Biochemist: The target is dihydrofolate reductase: MIQCVFAIGDTKMSDENWAFGFKGGLPWGRPIKKDMENFKMRTMGDVDLAAVVMGRNTFESLPKALEGRVNVVVSTDTSKPAPKAKNGDQPDVYTAITNDGGLKELLEVIEKLQGLVSVIGGPSLIEKAVDFADRIVLTYVQRAGINDPFEYDVGISKEMIQELYFDFATKEEHNYFLDDYLISEQILERKKA

The starting nanobody, numbered sequentially, is: QVQLVESGGGLVQPGGSLRLSCAASGRDFSKKIMNWVRQPPGKGLEWVSGISKDGKKKTYADSVEGRFTIIRDNDKKMVYLQMTSLKTEDTAVYYCAKGGFGPFPRLFEYEGQGTQVTVSS

Structure prediction before any mutation:
């Protein structure tokens, strides 16, 4: 199973992007407990040891390496030292990917070895990985107030996100009202060829 | 920059048909995903249908699948919603919108003009 697992925040209707990151963290500031529990459950799955794949900036934004999962960081330039999480943890794997063919091969190898691989960020890596994913776990976070969008400095294209729904069908939808947030987790599966 | 003007709404009996039209102005129409959304009386905005840039891929809300058809004409800068087998629950103001919509729950008010569809016996 190759999947993408990520969360996006609400933005103004006129914005071309959903909110992905703000000041090296989440657009909503503090982690939302239910979102973090769902993320852990979805990225761990039912396999012995799942993998997570991410870019440098995403790993550096983590408080610590993601426990119970193989942390794989991909970069266009591995001449730099491996990134560190905020607590100083290093990734389990640090490798160079310079094109989409190399990403596909990496994901297929990890899938074969681990059974489950999740691409979790950032936006440019997700945009490439969706072409190879069997499943997408997409969380949408919205403040309960009317017209209360998130600030962001890292965005993900609204059109790219909508394009997923042409090739993927919604199989599950889970909605939560928690801590002044509306949270929608959708499980999307690729339509049969 | 892109203005969207909806038309073709009206009063129709249950089981009837209507064709909504959306006229776009602007040069980027063929570069955008297009959507129909609706606002039922006293309710929030509900996504109805989306169509890919080239018009070849279409998606629908479960409530309208098999009854509604979205069509686009990039040369004329038009989007259409062909509605058949209309039900009273299809009563709403219908809006077209460019890209960035999807089947997410949203809590917001829509400020466009739209076109009214009323399904009543």
């Amino acid at each position: 199973m190759i999947q993408c697992v990520f969360a996006i925040g609400d933005t103004k209707m006129s914005d071309e992007n959903w909110a992905f990151g703000f000041k090296g963290g989440l657009p909503w500031g503090r982690p939302i407990k239910k979102d973090m529990e769902n993320f852990k459950m979805r990225t761990m799955g039912d396999v012995d040891l799942a993998a997570v794949v991410m870019g440098r900036n995403t790993f550096e934004s983590l408080p610590k390496a993601l426990e119970g999962r193989v942390n794989v960081v991909v970069s266009t330039d591995t001449s730099k030292p491996a990134p560190k999480a905020k607590n100083g943890d290093q990734p389990d794997v640090y490798t160079a990917i310079t094109n989409d063919g190399g990403l596909k091969e990496l994901l297929e190898v990890i899938e074969k070895l681990q059974g489950l691989v999740s691409v979790i960020g950032g936006p440019s890596l997700i945009e490439k990985a969706v072409d190879f994913a069997d499943r997408i776990v997409l969380t949408y976070v919205q403040r309960a107030g009317i017209n209360d969008p998130f600030e962001y400095d890292v965005g993900i294209s609204k059109e790219m996100i909508q394009e997923l729904y042409f090739d993927f069908a919604t199989k599950e939808e889970h909605n939560y009202f928690l801590d002044d947030y509306l949270i929608s987790e959708q499980i999307l599966e690729r339509k049969k060829a | 920059q892109v203005q969207l003007v909806e038309s073709g709404g009206g009063l129709v009996q249950p089981g009837g048909s209507l064709r909504l039209s959306c006229a776009a102005s602007g040069r980027d129409f063929s570069k955008k995903i297009m959507n129909w959304v609706r606002q039922p009386p006293g309710k929030g905005l509900e996504w109805v249908s989306g169509i890919s840039k080239d018009g070849k891929k279409k998606t629908y809300a479960d409530s309208v699948e098999g009854r509604f058809t979205i069509i686009r004409d990039n040369d004329k800068k038009m989007v259409y919603l062909q509605m058949t087998s209309l039900k009273t629950e299809d009563t709403a103001v219908y809006y077209c919108a460019k890209g960035g919509f999807g089947p997410f729950p949203r809590l917001f008010e829509y400020e466009g003009q739209g076109t009214q569809v009323t399904v009543s016996s």

Structural biologist: All structures and binding outcomes here are computed predictions, not assay measurements.

Biochemist: Could you help me understand how S52R in the binder's CDR2 loop, with G99S in CDR3, affects recognition?

Structural biologist: The starting design has no reliable pose, so neither old residue has assignable contacts. Predicted recognition suffers. The variant cannot be placed either, leaving the cause unclear, and the start remains the incumbent.

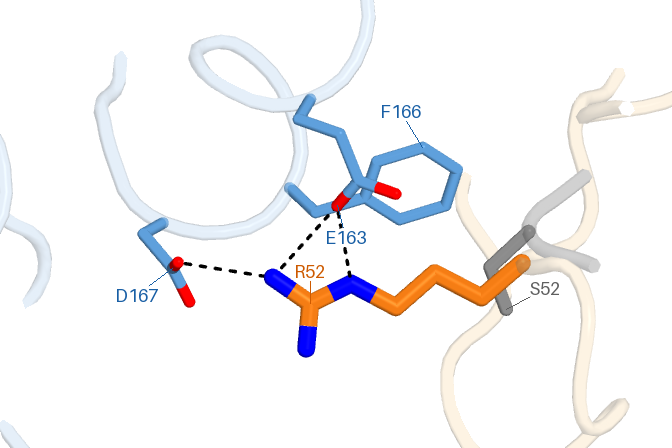
S52R with target Glu163, Phe166 and Asp167, showing the old side chain gray, the new one orange and target residues blue. The close-ups each come from a single predicted structure, whose polar contacts are dashed; the text goes by what most predictions agree on, which may be fewer bonds.

Biochemist: What consequence does G102P, in CDR3 of that unplaced binder, have for binding?

Structural biologist: Predicted binding becomes stronger, and this becomes the incumbent. A pose emerges with Pro102 against the target's helical Tyr165. Proline probably stiffens the loop while offering a nonpolar surface to the aromatic ring.

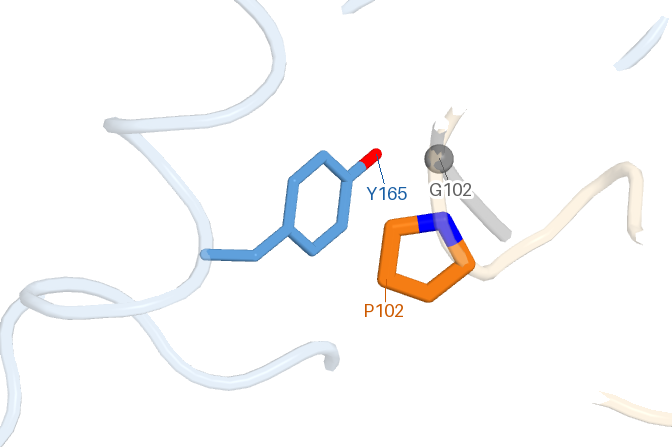
G102P with target Tyr165.

Biochemist: Binder Ser52 now rests against target Phe166. If we introduce S52P, should we expect improvement?

Structural biologist: No, expect a decline. The pose becomes uncertain, perhaps because proline distorts the CDR2 backbone.

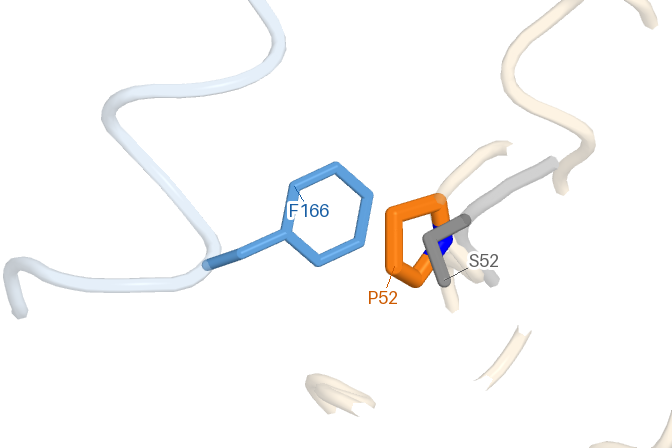
S52P with target Phe166.

Biochemist: Lys57 in CDR2 lies against target Phe166 and forms a salt bridge with Asp167. K57H: keep or toss?

Structural biologist: Toss; predicted binding worsens sharply, and no dependable pose remains. Histidine, shorter and mostly neutral, probably cannot sustain the bridge.

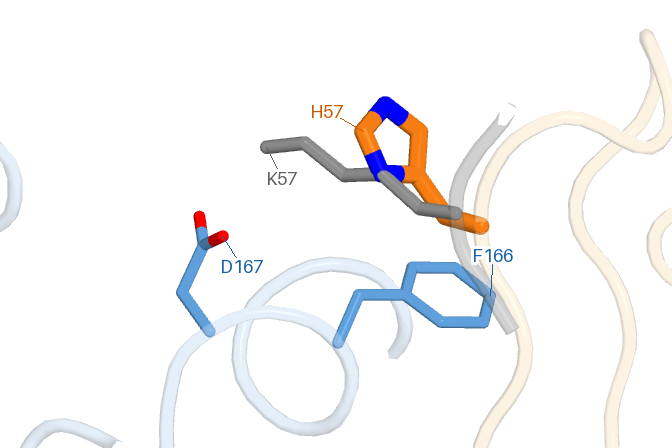
K57H with target Phe166 and Asp167.

Biochemist: I only have budget for improvements. Does I33R qualify, given that Ile33 in CDR1 contacts target Gln162 and Phe166?

Structural biologist: It doesn't; modelled binding drops steeply. The binder loses its defined placement, suggesting that a long, charged side chain fits poorly against this helix face.

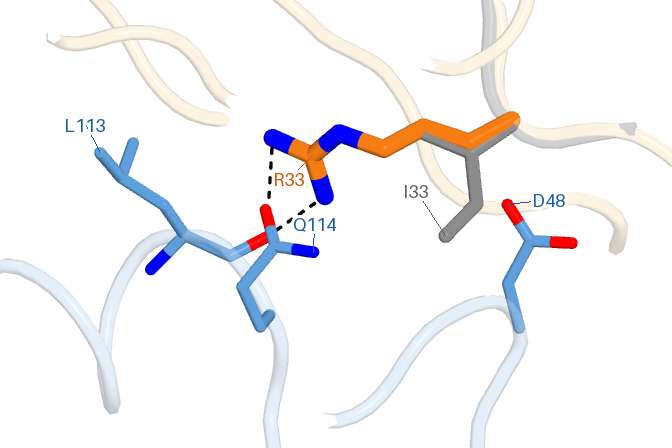
I33R, with the old binder overlaid on the new pose, and target Asp48, Leu113 and Gln114.

Biochemist: Lys53 in CDR2 leans on target Glu159 and pairs with its charge. Is binding better with K53H?

Structural biologist: No, it is predicted to be about the same, so Lys53 stays. His53 has no lasting contact, and binder Gly100 and Phe101 lose target Gln162 and Trp18, respectively. Gains may compensate: binder Ile33 makes a backbone hydrogen bond to Glu159, and Phe101 reaches target Leu138.

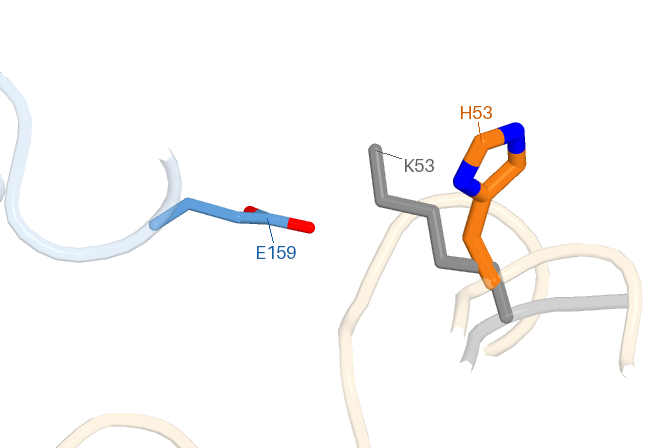
K53H with target Glu159.

Biochemist: Binder Lys32 has no stable contact, while Lys58 grazes target Phe166 and Lys191. I wonder how K32Y with K58T affects recognition.

Structural biologist: Predicted recognition looks essentially the same, and neither is adopted. Tyr32 stays disengaged and Thr58 grazes the same pair, though binder Phe101 gains target Leu138. Both positions seem peripheral.

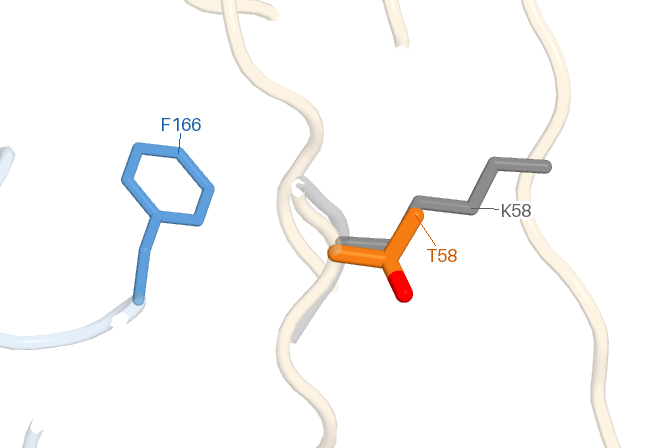
K58T with target Phe166.

Biochemist: Lys31 in CDR1 also lacks a steady partner. What does K31E do to binding?

Structural biologist: Computed binding becomes stronger, so K31E joins G102P in the incumbent. Glu31 only brushes target Glu159, which hardly explains the gain. The effect may be indirect: binder Asn35 replaces Gly100 in hydrogen bonding to target Gln162, and Phe101 picks up target Leu138.

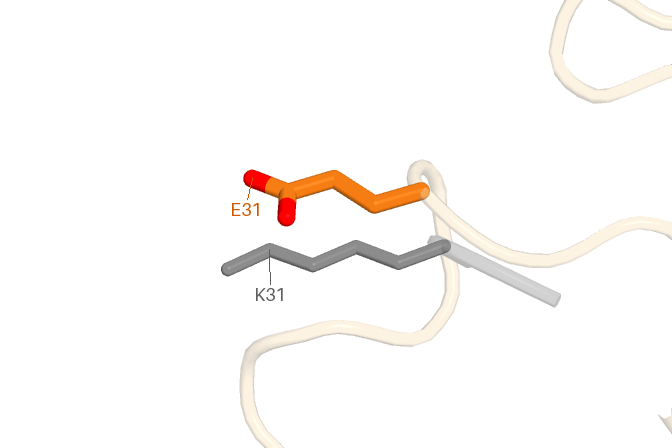
K31E, with no target residue close enough to draw.

Biochemist: Binder Ile33 now touches target Gln162, Glu163 and Phe166, while Lys58 still skims Phe166 and Lys191. Should we expect improvement from I33V with K58T?

Structural biologist: No, expect a decline. Val33 loses Glu163, while Thr58 keeps its marginal contacts. Valine's shorter reach is the likelier cause, although this step doesn't isolate it.

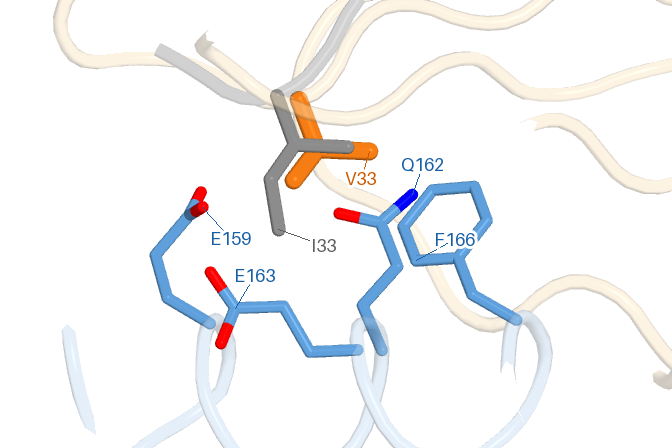
I33V with target Glu159, Gln162, Glu163 and Phe166.

Biochemist: Binder Ile51 scarcely reaches target Phe166, and Pro103 in CDR3 sits against target Tyr165 and Gln186. I51Y with P103N: keep or toss?

Structural biologist: Toss; predicted binding worsens. Tyr51 remains marginal. Asn103 hydrogen bonds to target Thr170 and Gln186 and meets Glu173, but leaves Tyr165. Binder Asn35, Thr59 and Phe101 also lose contacts. The new polar bonds may not repay the loss of proline's packing and rigidity, though either substitution could be responsible.

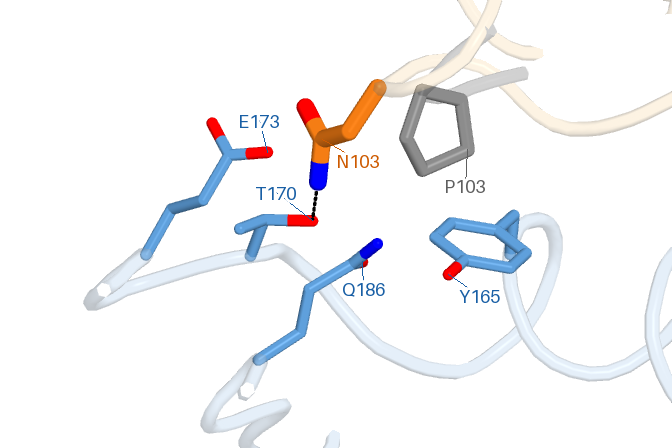
P103N with target Tyr165, Thr170, Glu173 and Gln186.

Biochemist: Binder Lys57 holds target Phe166 and Asp167, and Phe104 in CDR3 covers the target's strand residues Tyr140 and Ser184. Does K57R with F104W earn a place in my budget?

Structural biologist: It doesn't; computed binding goes down. Arg57 preserves the packing and salt bridge, while Trp104 adds target Gln186 and a hydrogen bond to Ser184. Binder Phe101 gains target Ile8, and target Gln162 switches from Asn35 back to Gly100. These contacts don't explain the decline.

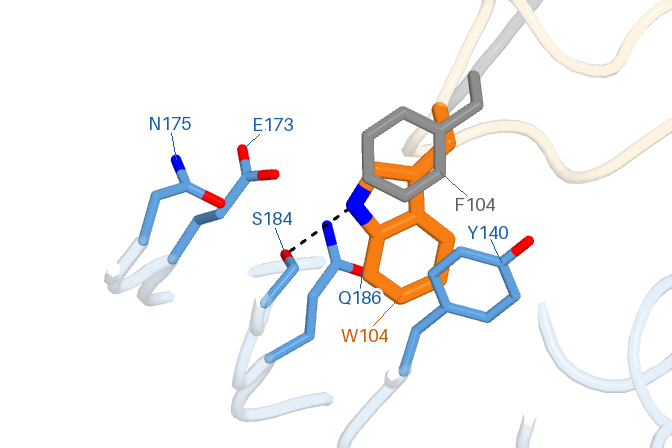
F104W with target Tyr140, Glu173, Asn175, Ser184 and Gln186.

Biochemist: Asp28 in CDR1 makes no persistent contact. Does the nanobody bind better with D28G?

Structural biologist: No, about the same in the prediction. Gly28 is equally uninvolved, probably lying outside the interface, and the incumbent stands.

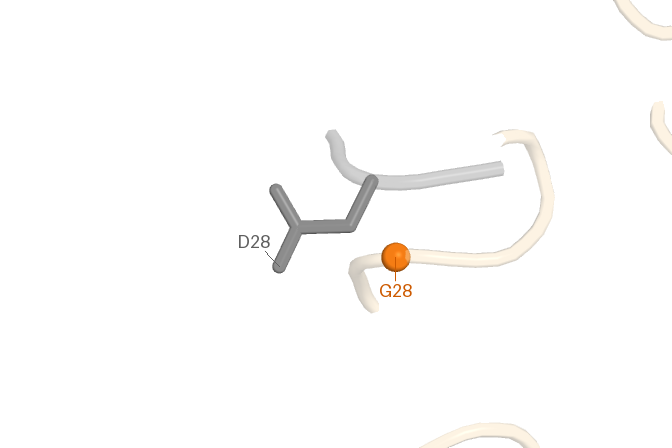
D28G, with no target residue near enough to show.

Biochemist: Could you explain how recognition responds to S52F, where the binder's serine meets target Phe166?

Structural biologist: Modelled recognition suffers. Phe52 contacts target Glu163 as well as Phe166, but binder Asn35 loses its bond to target Gln162. A rigid ring may be awkward this close to the helix.

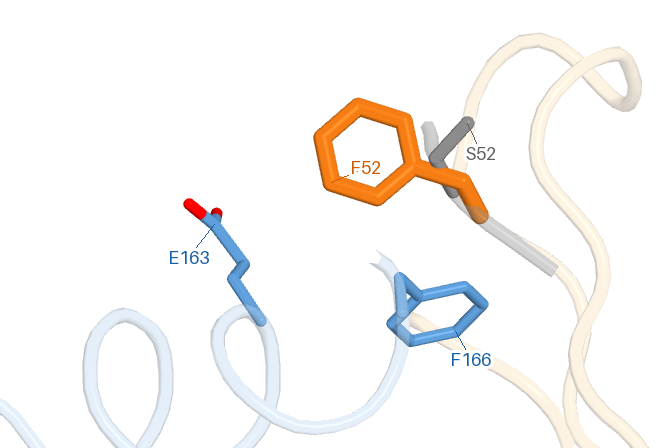
S52F with target Glu163 and Phe166.

Biochemist: What follows from K57Y, replacing the lysine that engages target Phe166 and Asp167?

Structural biologist: Predicted binding becomes much weaker, with no trustworthy pose. As with histidine, a ring apparently cannot replace the positive charge facing Asp167.

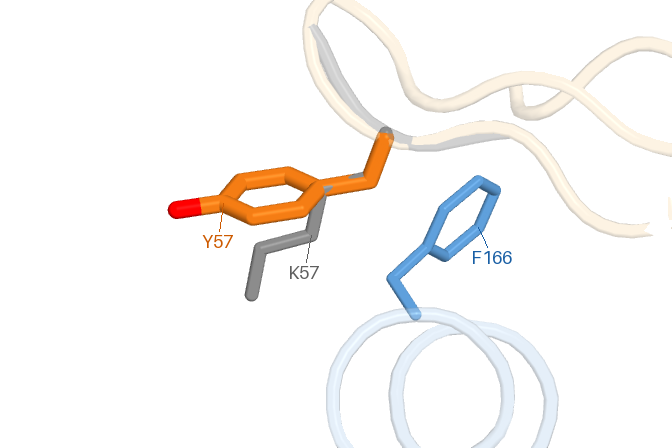
K57Y, with the old binder overlaid on the new pose, and target Phe166.

Biochemist: Asn35, just past CDR1, hydrogen bonds to target Gln162, which Phe108 in CDR3 lightly touches. If we introduce N35Y and F108Q, should the binder improve?

Structural biologist: No, expect a decline. Tyr35 just grazes target Met13, and Gln108 target Asn147. The pose shifts: binder Pro102 and Pro103 reach target Tyr140, while binder Phe101 gains a backbone bond to Gln162 but leaves target Trp18 and Leu138. Losing that hydrophobic packing may be the cost, through either substitution.

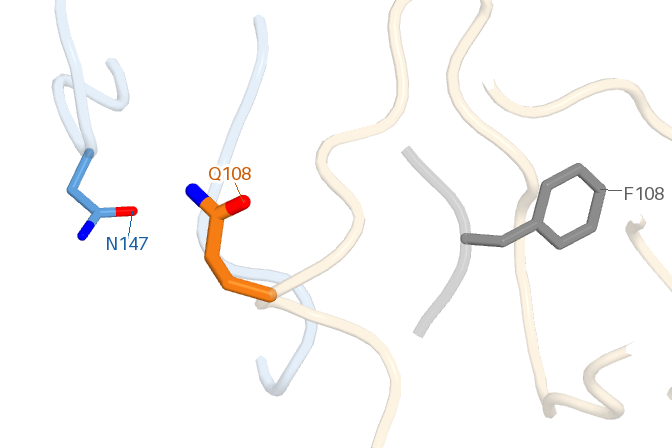
F108Q, with the old binder overlaid on the new pose, and target Asn147.

Biochemist: Binder Glu31 brushes target Glu159, and Phe101 nestles among target Trp18, Leu138, Tyr140, Ile161 and Tyr165. E31V with F101D: keep or toss?

Structural biologist: Toss; expected binding is far worse, and the pose is no longer credible. Burying aspartate's charge in that hydrophobic pocket is the likely problem, though Val31 may contribute.

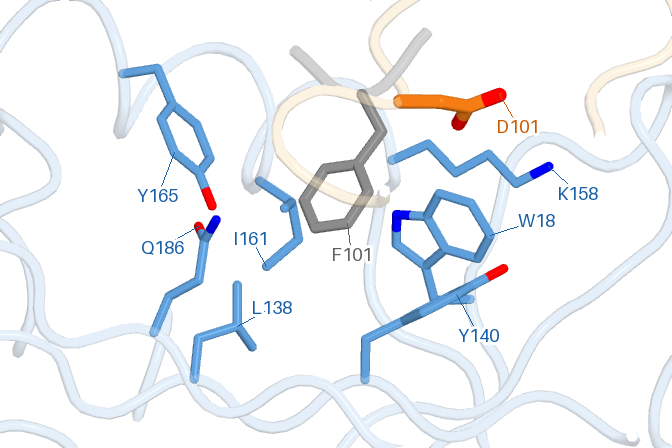
F101D with target Trp18, Leu138, Tyr140, Ile161 and Tyr165 among the residues drawn.

Biochemist: Binder Ser52 touches target Phe166, and Phe101 occupies that same pocket. Does S52M with F101M qualify for my budget?

Structural biologist: It qualifies; predicted binding goes up, and both enter the incumbent. Met52 spans target Glu163 and Phe166, while Met101 retains the pocket contacts except Leu138. Target Gln162 trades binder Asn35 for Gly100, binder Phe104 gains target Gln186, and binder Thr59 leaves target Tyr165. Flexible, nonpolar methionine may adapt well to these surfaces, but neither substitution can be credited alone.

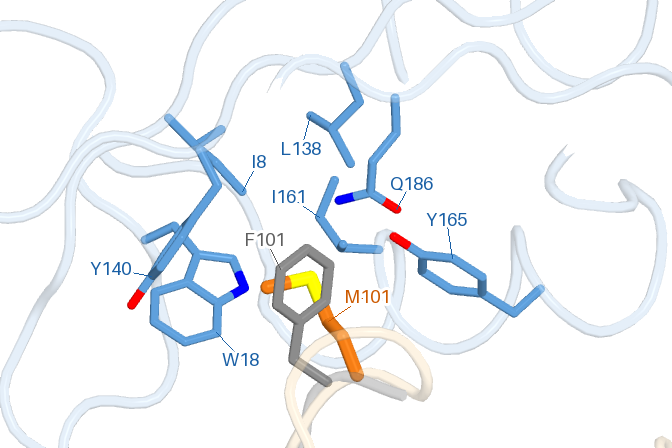
F101M with target Ile8, Trp18, Leu138, Tyr140, Ile161, Tyr165 and Gln186.

Biochemist: Which design is best overall?

Structural biologist: The one carrying K31E, S52M, F101M and G102P. It is predicted to bind far better than the start, with moderate confidence in its interface: QVQLVESGGGLVQPGGSLRLSCAASGRDFSEKIMNWVRQPPGKGLEWVSGIMKDGKKKTYADSVEGRFTIIRDNDKKMVYLQMTSLKTEDTAVYYCAKGGMPPFPRLFEYEGQGTQVTVSS

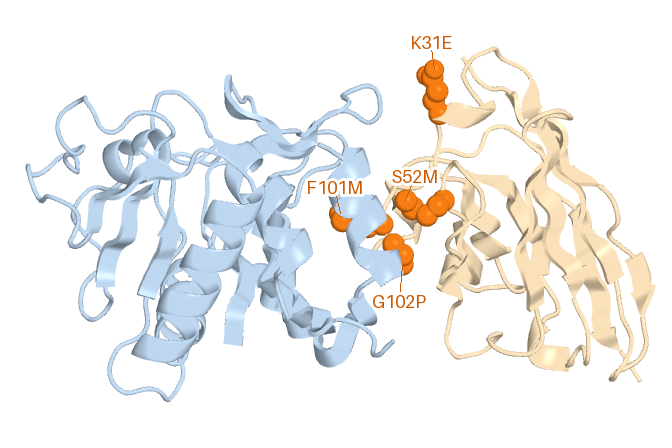
The final complex, with the target pale blue, the binder pale orange and side chains that differ from the start as orange spheres.

Biochemist: So what does this target want from a binder?

Structural biologist: The predictions favor a largely nonpolar CDR3. Met101 fills the pocket of target Trp18, Tyr140, Ile161 and Tyr165, prolines at 102 and 103 rest on Tyr165, and binder Phe104 and Leu107 cover Tyr140. The backbones of binder Gly99 and Gly100 hydrogen bond to target Gln162.

They also favor surrounding target Phe166 with binder Ile33, Met52, Thr59 and Lys57, whose positive charge meets target Asp167. The salt bridge from binder Lys53 appears more dispensable.

They disfavor rings at binder positions 52 and 57, arginine at 33 and, judging from paired substitutions, a shorter side chain at 33 or a negative charge at 101. Extra contacts alone do not ensure better predicted binding.